# Sequence edits to a minibinder against hemerythrin from *Varunaivibrio sulfuroxidans*

Target, hemerythrin (the sequence may be one domain of it): MGWKAKYTTGITLLDDEHKELLELVNTLISALESPNEGAATHAHVIDGYRKVHDHIVAHFADEERLMHNIGFPDVTEHITQHEALRQELEQLGKMIKEGRTPENWEPLASMLNVWVLRHIMSHDVKIRTYLHRSPS

Starting binder, 63 residues: SFSSYDDLKNEIELMSVIKSIFYSSESKKEFAKRAIKYLEEERSKYDSDFVDEMLEELRKYLQ

Modelled complex:
Amino acid sequence: MGWKAKYTTGITLLDDEHKELLELVNTLISALESPNEGAATHAHVIDGYRKVHDHIVAHFADEERLMHNIGFPDVTEHITQHEALRQELEQLGKMIKEGRTPENWEPLASMLNVWVLRHIMSHDVKIRTYLHRSPS
Amino acid sequence: SFSSYDDLKNEIELMSVIKSIFYSSESKKEFAKRAIKYLEEERSKYDSDFVDEMLEELRKYLQ
């Protein structure tokens, strides 16, 4: 999945975190697509998932702090969205760690990653839009 | 639109459908074909850019 200009928020911290997340997601998908890597591939998949998960959790914390600092009006709703996304990522991680995923699960993982990445990036653009509109 | 409730509910529904298609499919190619068909038929329910991004990723599994 490549970087797109519409993902740019103009907030350097968030833009840097988005670019790092995209790189981690692409690395995870590459690990999933290696058909000849038995146990070593599984270890790389677990490590890649952990890096994506930890980055997203840290990003959510940074975003929530930013929203509070600027008085963003929909903080509670946004936190609810973060919990839904985190639960889907944790479901994926459970499948990976328990080895319960069928051999064909990488397209499902890719779809979940598209959803999470798109949500993160589009929400951060809404934060920027709020900053430029001034309260009241 | 700033109606984030409708967007979130629709996105959760879509991911639920995608998971259902995945668990009832026997191969990556079958999953991709079925998911693409659903997205193309039901795309008016969802954000157009989101659908296009999902289609782009799914097409990689048609090969």
């Amino acid at each position: 999945m490549g970087w797109k200009a519409k993902y740019t928020t103009g907030i350097t911290l968030l833009d840097d975190e988005h670019k790092e997340l995209l790189e981690l997601v692409n690395t995870l998908i590459s690990a999933l697509e290696s058909p000849n890597e038995g146990a070593a591939t599984h270890a790389h998949v677990i490590d890649g998932y952990r890096k994506v998960h930890d980055h997203i959790v840290a990003h959510f914390a940074d975003e929530e702090r930013l929203m509070h600092n600027i008085g963003f009006p929909d903080v509670t709703e946004h936190i609810t969205q973060h919990e839904a996304l985190r639960q889907e990522l944790e479901q994926l991680g459970k499948m990976i760690k328990e080895g319960r995923t069928p051999e064909n699960w990488e397209p499902l993982a890719s779809m979940l990653n598209v959803w999470v990445l798109r949500h993160i990036m589009s929400h951060d653009v809404k934060i920027r839009t709020y900053l430029h509109r001034s309260p009241s | 639109s700033f109606s984030s409730y409708d967007d979130l509910k629709n996105e959760i529904e879509l991911m639920s459908v995608i998971k259902s298609i995945f668990y009832s499919s026997e191969s990556k190619k079958e999953f991709a074909k079925r998911a693409i068909k659903y997205l193309e038929e039901e795309r008016s329910k969802y954000d157009s850019d989101f659908v296009d991004e999902m289609l782009e990723e799914l097409r990689k599994y048609l090969q």

Every structure, contact and outcome below was computed from models of the complex and its interface; none was measured in an experiment.

## Trial 1: D7F and F22Y

Two edits are made together in helix 1 of the binder. D7 has no steady contact with the target, and D7F replaces its charge with an aromatic ring. F22 packs against the target's P102, N104, W105 and L108, and F22Y adds a hydroxyl to that ring. The double mutant scores below the starting design, which remains the best design so far. Neither new side chain is placed with confidence, so the model offers no contacts to explain the result, and the two edits cannot be told apart.

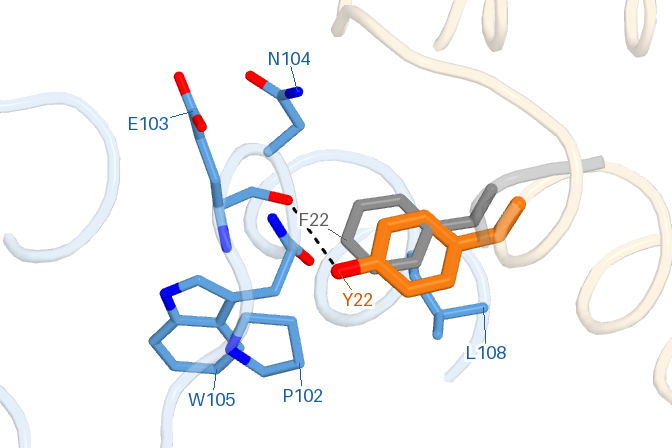
Close-up of F22Y, with the old side chain in gray, the new one in orange and the target's P102, E103, N104, W105 and L108 in blue. Each close-up shows one of several predicted models, with close polar atoms joined by dashes; the discussion ignores those that don't recur across predictions.

## Trial 2: L8F and E11M

The next pair sits one helical turn apart in helix 1. L8 packs on the target's Q81. E11 does more: it hydrogen-bonds to W115, packs on the same residue and forms a salt bridge with R118. L8F enlarges a hydrophobic side chain, while E11M removes a negative charge. Scoring falls below the best design so far, and the pair is dropped. No reliable placement emerges for either residue. Methionine cannot form a salt bridge with R118, which may contribute, but this trial alone does not separate the two edits.

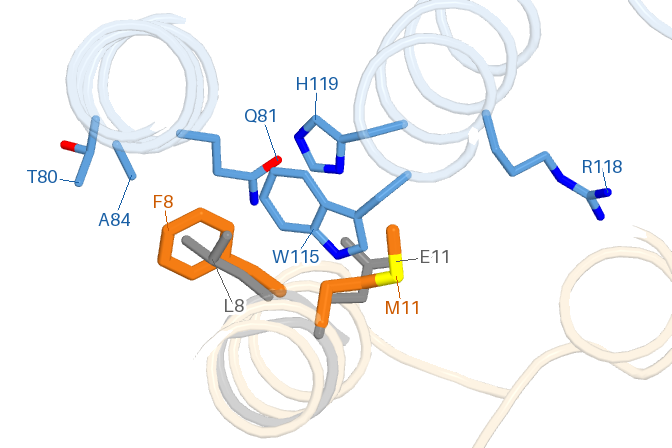
Close-up of L8F and E11M beside the target's T80, Q81, A84, W115, R118 and H119.

## Trial 3: K19E

K19, further along helix 1, forms a salt bridge with the target's E88 and packs on L108. K19E reverses its charge. This single edit scores below the best design so far and is not kept. The model gives no trustworthy position for the glutamate. A negative side chain cannot replace the salt bridge to E88 and would probably be repelled by it.

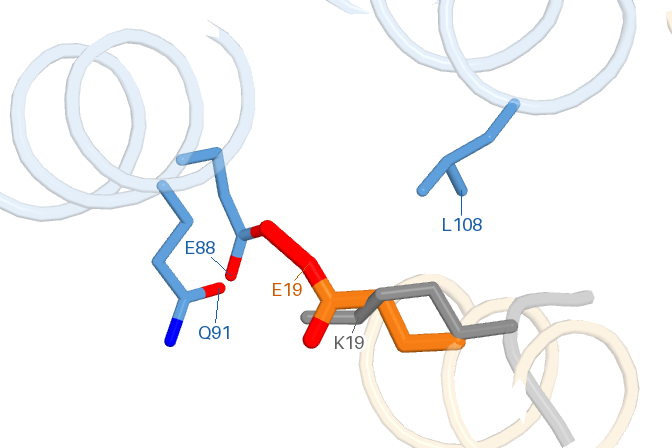
Close-up of K19E, with the target's E88, Q91 and L108.

## Trial 4: K28E

K28 lies in helix 2 of the binder, where it packs against the target's N104, E106 and P107 and pairs its positive charge with E106. K28E makes the same kind of charge reversal as the previous trial, at the other end of the interface's L108 region. Again the variant scores below the best design so far, which stands unchanged. E28 has no dependable modelled pose. The likely cost is electrostatic: the salt bridge to E106 is no longer possible, and two negative charges may now face each other.

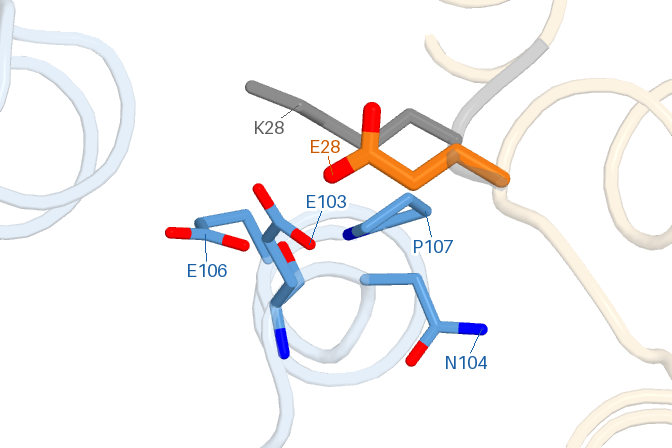
Close-up of K28E, with the target's E103, N104, E106 and P107.

## Trial 5: M15I

M15, in helix 1, packs on three target residues, M111, L112 and W115. M15I keeps the position hydrophobic but exchanges a long, flexible side chain for a shorter, branched one. The outcome is a score below the best design so far, so M15 stays. Because I15 is not confidently placed, the contacts cannot show what went wrong; reduced reach toward these three residues is one possibility.

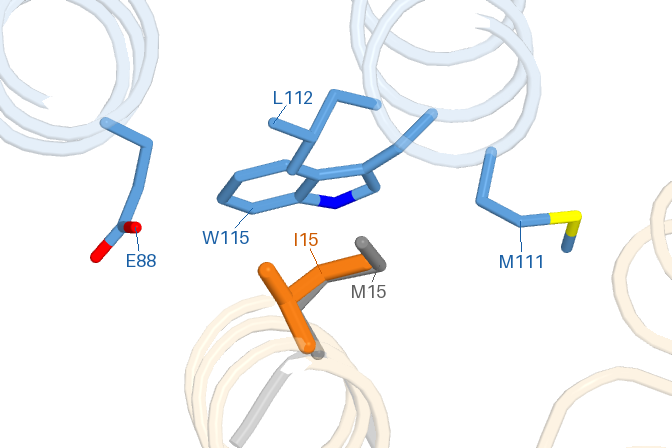
Close-up of M15I, with the target's E88, M111, L112 and W115.

## Trial 6: I12L and L58I

Here two similar hydrophobic residues are exchanged in opposite senses. I12 in helix 1 packs on the target's W115, and L58 in helix 3 packs on M111. I12L and L58I preserve size and polarity while changing where each side chain branches. Together they score below the best design so far and are set aside. Neither residue has a reliable pose. The shapes of these side chains may matter, but the trial does not say which edit is responsible.

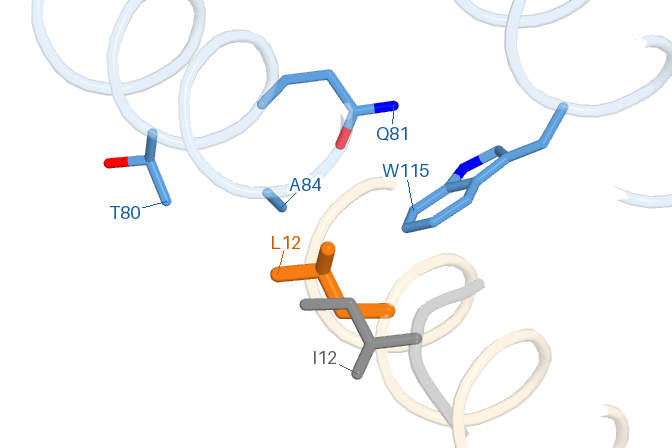
Close-up of I12L, with the target's T80, Q81, A84 and W115.

## Trial 7: L8F

L8F now appears alone, on a binder that still has its original E11. The leucine being replaced packs only on the target's Q81. This edit scores far above the best design so far and is carried forward, so every later trial starts from a binder with F8. The phenylalanine packs on Q81, A84, L85, W115 and H119. A larger aromatic side chain probably covers more of this largely nonpolar patch. The comparison also throws light on trial 2: with L8F favorable by itself, E11M is implicated in that pair's poor result.

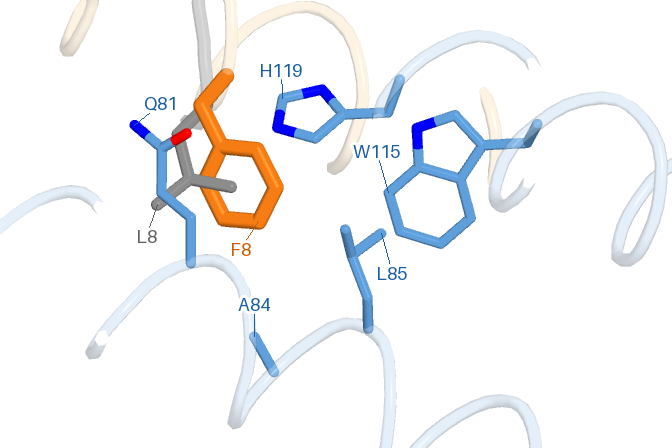
Close-up of L8F, with the target's Q81, A84, L85, W115 and H119.

## Trial 8: E11D

In the binder carrying F8, E11 hydrogen-bonds to the target's W115 and H119 and packs on W115. E11D keeps the negative charge but shortens the side chain by one carbon. The result lies far below the best design so far, and E11 is retained. D11 still packs on W115 and gains a salt bridge with R118, but both hydrogen bonds are gone. Elsewhere, the binder's D47 gains packing on R118 while F31 loses packing on L108. The shorter acid probably cannot maintain the same hydrogen bonds, and charge alone does not compensate.

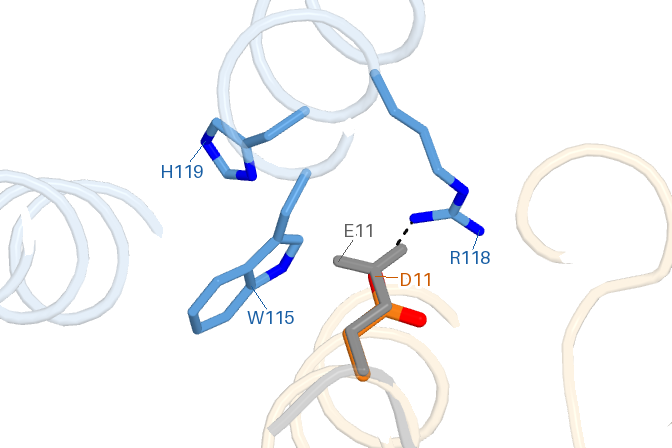
Close-up of E11D, with the target's W115, R118 and H119.

## Trial 9: M15F

M15 still packs on the target's M111, L112 and W115. M15F offers an aromatic ring in place of the flexible methionine. Taken alone, it scores far below the best design so far, and the methionine is kept. Yet F15 packs on the same three residues, and there are gains elsewhere: the binder's K28 packs on E103 and F31 on M111. The listed contacts therefore do not explain the drop.

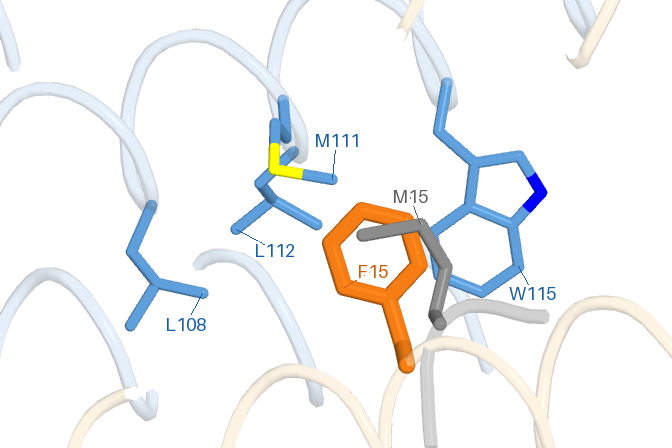
Close-up of M15F, with the target's L108, M111, L112 and W115.

## Trial 10: E11D and E26K

E11D returns, joined by E26K in the loop after helix 1. E11 makes its hydrogen bonds to the target's W115 and H119 and packs on W115; E26 has only marginal contact with N104. The pair scores far below the best design so far and is rejected. D11 again trades the hydrogen bonds for a salt bridge with R118, while K26 makes a hydrogen bond to N104 through its backbone. D47 and E57 gain packing on R118 and M1, respectively. Against this, F22 loses P102, F31 loses L108, and Y61 loses its hydrogen bond to E33. E11D is unfavorable alone, and adding E26K does not rescue it.

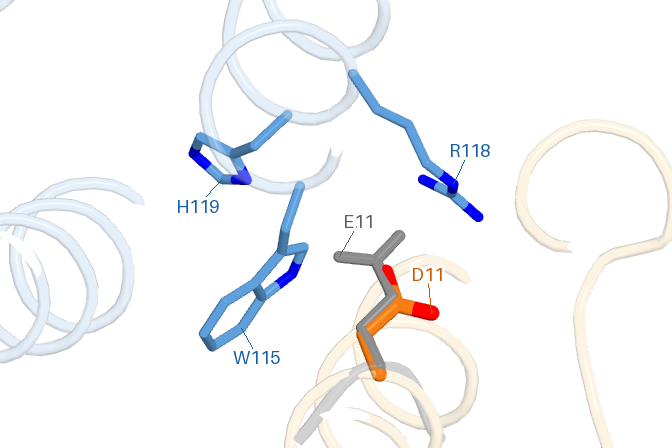
Close-up of E11D from the double mutant, with the target's W115, R118 and H119.

## Trial 11: E11D and L55I

The same aspartate is paired with L55I in helix 3. L55 has no steady contact with the target, whereas E11 keeps the hydrogen bonds and packing already described. Once more the score is far below that of the best design so far, which remains in place. I55 also makes no steady target contact, and D11 packs on W115 and pairs with R118 as before. The loss of E11's hydrogen bonds is the likeliest contributor; any separate effect of L55I is unresolved.

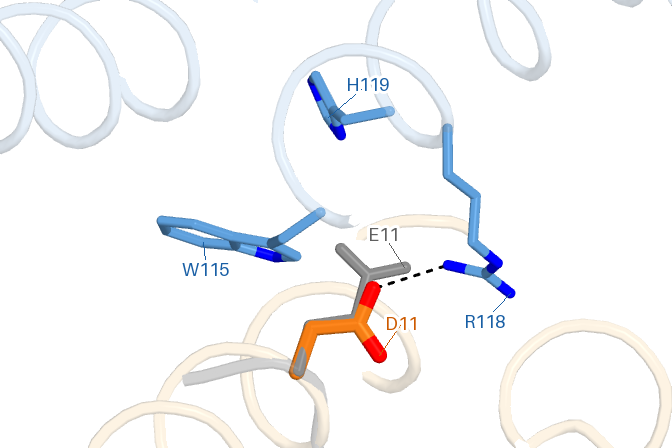
Close-up of E11D from the pair with L55I, with the target's W115, R118 and H119.

## Trial 12: E11D and M54Q

This time E11D is combined with M54Q. M54 sits in helix 3 and packs on the target's M111, while E11 contacts W115 and H119. Replacing methionine with glutamine puts a polar amide against a hydrophobic residue. The double mutant ends far below the best design so far and is discarded. Neither D11 nor Q54 has a pose worth trusting, so the contacts cannot divide the loss between them.

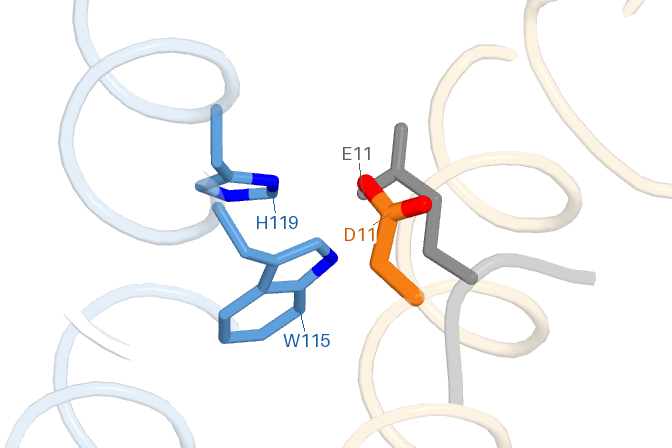
Close-up of E11D from the pair with M54Q, with the target's W115 and H119.

## Trial 13: F2L and F22V

Both edits shrink aromatic residues. F2, in the loop at the binder's start, packs on the target's P73 and Y130; F22 packs on P102, N104, W105 and L108. F2L and F22V together score far below the best design so far, so both phenylalanines stay. L2 has no steady target contact. V22 keeps L108 and gains a hydrogen bond from its backbone to N104, but loses the rest of its packing. Changes nearby are mixed, including a new backbone hydrogen bond from S25 to N104 and the loss of Y61's bond to E33. Smaller side chains probably cover less of the target, though the two contributions remain joined.

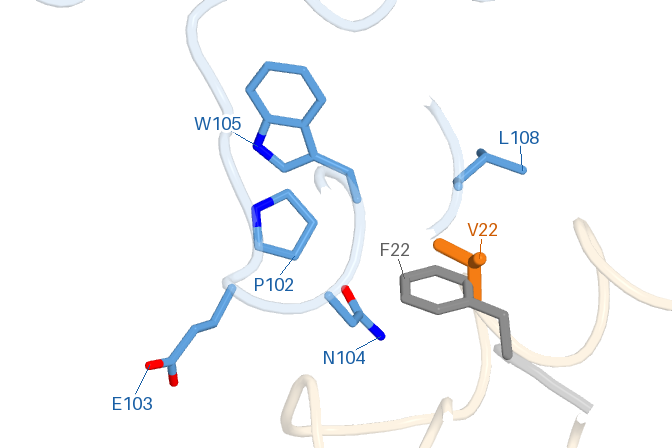
Close-up of F22V, with the target's P102, E103, N104, W105 and L108.

## Trial 14: Y23T and M54I

Y23, near the end of helix 1, packs on the target's P102, and M54 packs on M111. Y23T removes an aromatic ring, while M54I remains hydrophobic but introduces a branch. The combination scores far below the best design so far and goes no further. T23 makes no steady contact. I54, by contrast, packs on both M111 and V114. F22, K28 and F31 lose packing on P102, N104 and L108, respectively, although K19 gains L108. Losing the tyrosine's ring may weaken this edge, but the trial cannot assign the result to either edit.

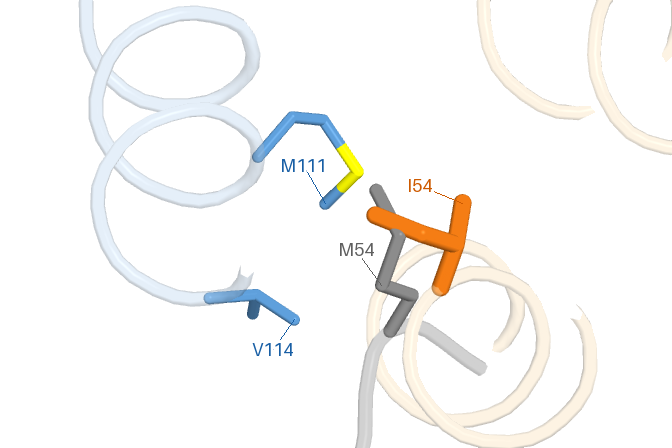
Close-up of M54I, with the target's M111 and V114.

## Trial 15: M54Q

M54Q is now tested by itself, with E11 intact. The methionine it replaces packs on the target's M111. The single edit still scores far below the best design so far, and M54 is retained. Q54 packs on M111 and its side chain hydrogen-bonds to that residue's backbone. F31 also gains M111, while F22 loses P102 and Y61 loses its hydrogen bond to E33. The new hydrogen bond evidently does not make up for the change; a likely cost is placing a polar group in a mainly hydrophobic setting.

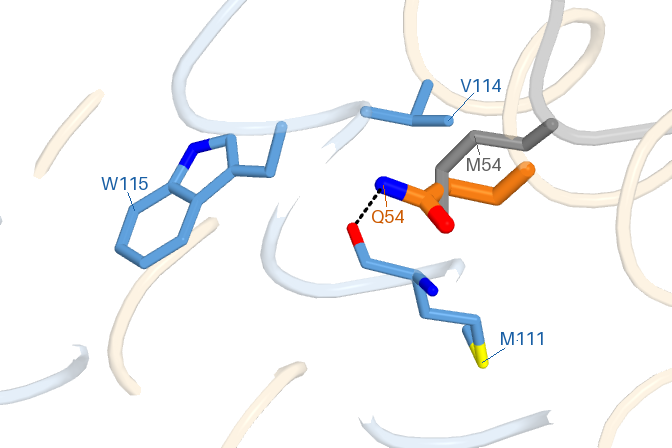
Close-up of M54Q, with the target's M111, V114 and W115.

## Trial 16: K19E and S27N

K19E is tried again, now in the binder with F8 and alongside S27N. K19 forms a salt bridge with the target's E88; S27, in the loop between helices 1 and 2, has only slight contact with N104. The pair scores far below the best design so far, leaving K19 and S27 in place. E19 sits close to the like-charged E88, and N27 has no steady contact. Y23 and F31 gain packing on M95 and M111, while F22 loses P102. Charge repulsion at E88 is the probable problem, consistent with K19E alone in trial 3.

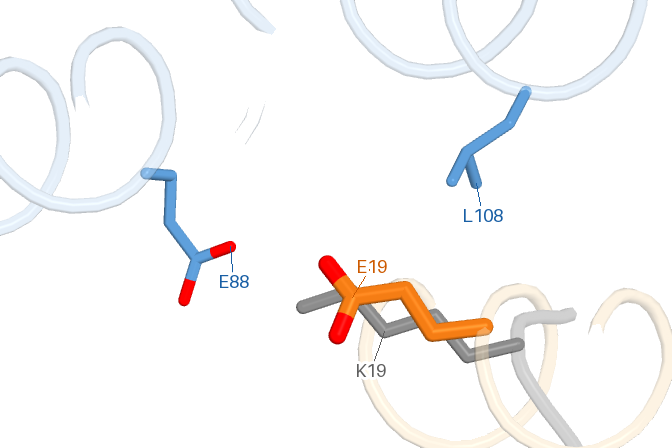
Close-up of K19E, with the target's E88 and L108.

## Trial 17: S1N and F22Y

F22Y also returns, this time with S1N at the binder's first residue. S1 has no steady target contact, while F22 packs on P102, N104, W105 and L108. The outcome is far below the best design so far, and neither edit is adopted. N1 remains without steady contact. Y22 keeps N104, W105 and L108 but loses P102, and F31 loses L108. The added hydroxyl may suit this packed site poorly, but F22Y has not been tested alone.

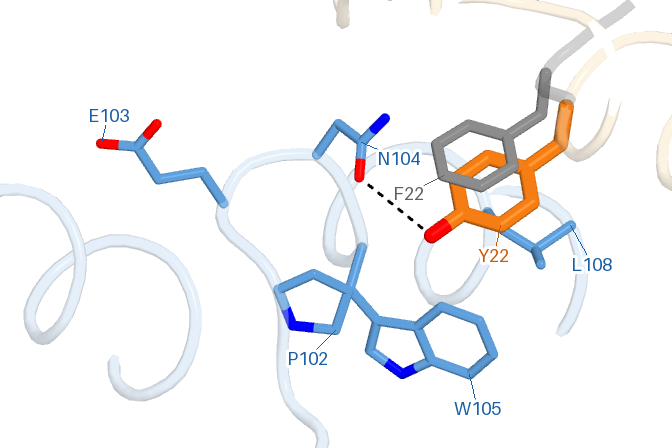
Close-up of F22Y, with the target's P102, E103, N104, W105 and L108.

## Trial 18: M54E

At M54, which packs on the target's M111, M54E introduces a full negative charge. The design scores far below the best design so far, and methionine remains at this position. E54 still packs on M111, but M15 loses its own packing there. A charged side chain is probably a poor match for this hydrophobic surface.

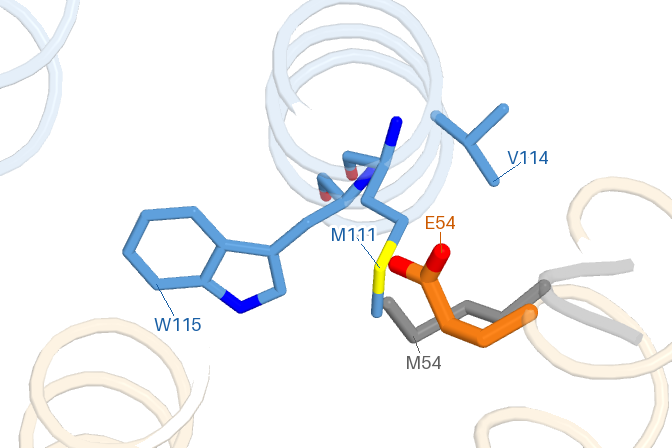
Close-up of M54E, with the target's M111, V114 and W115.

## Trial 19: Y5K and M15F

M15F is combined with Y5K, both in helix 1. Y5 packs on the target's E77, and M15 packs on M111, L112 and W115. The pair scores above the best design so far, a plain improvement, and both edits are carried forward. K5 still packs on E77, where its positive charge may suit the glutamate. F15 now packs on E88 and L108 as well as the original three residues. K19 gains L108, F22 gains P107 and Y23 gains W105, while F22 loses P102 and N104 and K28 loses N104. M15F fares badly alone in trial 9, so the gain depends on Y5K or on the combination; Y5K alone is untested.

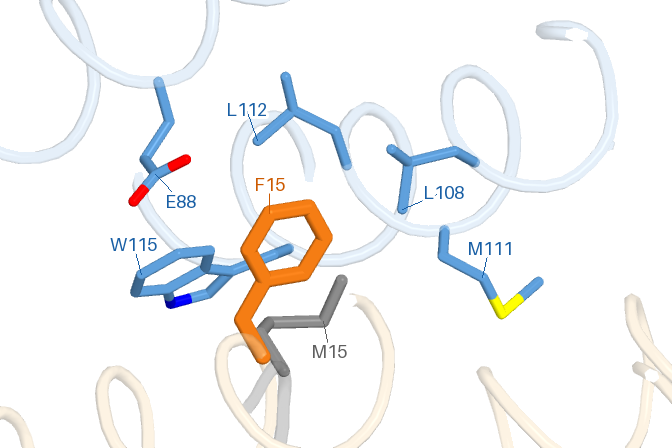
Close-up of M15F, with the target's E88, L108, M111, L112 and W115.

## The final design

The overall best is the binder from trial 19, which carries Y5K, L8F and M15F and scores far above the starting design.

Final binder: SFSSKDDFKNEIELFSVIKSIFYSSESKKEFAKRAIKYLEEERSKYDSDFVDEMLEELRKYLQ

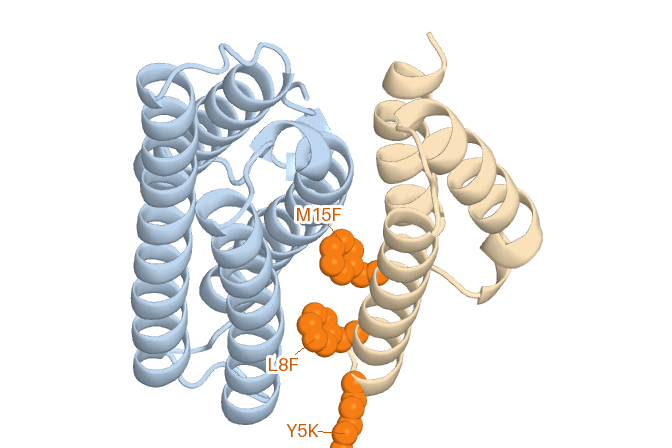
The whole final complex, with the target in pale blue, the binder in pale orange and the side chains that differ from the start shown as orange spheres.

## What this target wants from a binder

The predictions favor a hydrophobic strip on helix 1, flanked by well-placed charges. Position 8 gives the clearest lesson: phenylalanine, reaching the target's Q81, A84, L85, W115 and H119, is strongly preferred to leucine. Position 15 also calls for a hydrophobic residue, but its identity depends on context. Isoleucine and phenylalanine each fare worse alone, whereas phenylalanine succeeds alongside Y5K.

Charge should complement the target. Lysine is favored over glutamate at position 19, facing E88, and at position 28, facing E106. Position 11 favors glutamate: methionine loses the charge, and aspartate keeps it but still scores far lower. Lysine at position 5, beside E77, is promising but unproven on its own.

At position 54, methionine against M111 is preferred to glutamine or glutamate; isoleucine is less certain, having been tried only with Y23T. Phenylalanine at position 22 appears better than tyrosine or valine, though every test there included a second edit. The final model also places F50 against V114, W115 and R118, and pairs D49 and E53 with K6, but these positions were never varied.

What to avoid, then, is negative charge near E88 or E106, polar replacements against M111, and the assumption that a new contact guarantees a better predicted interface.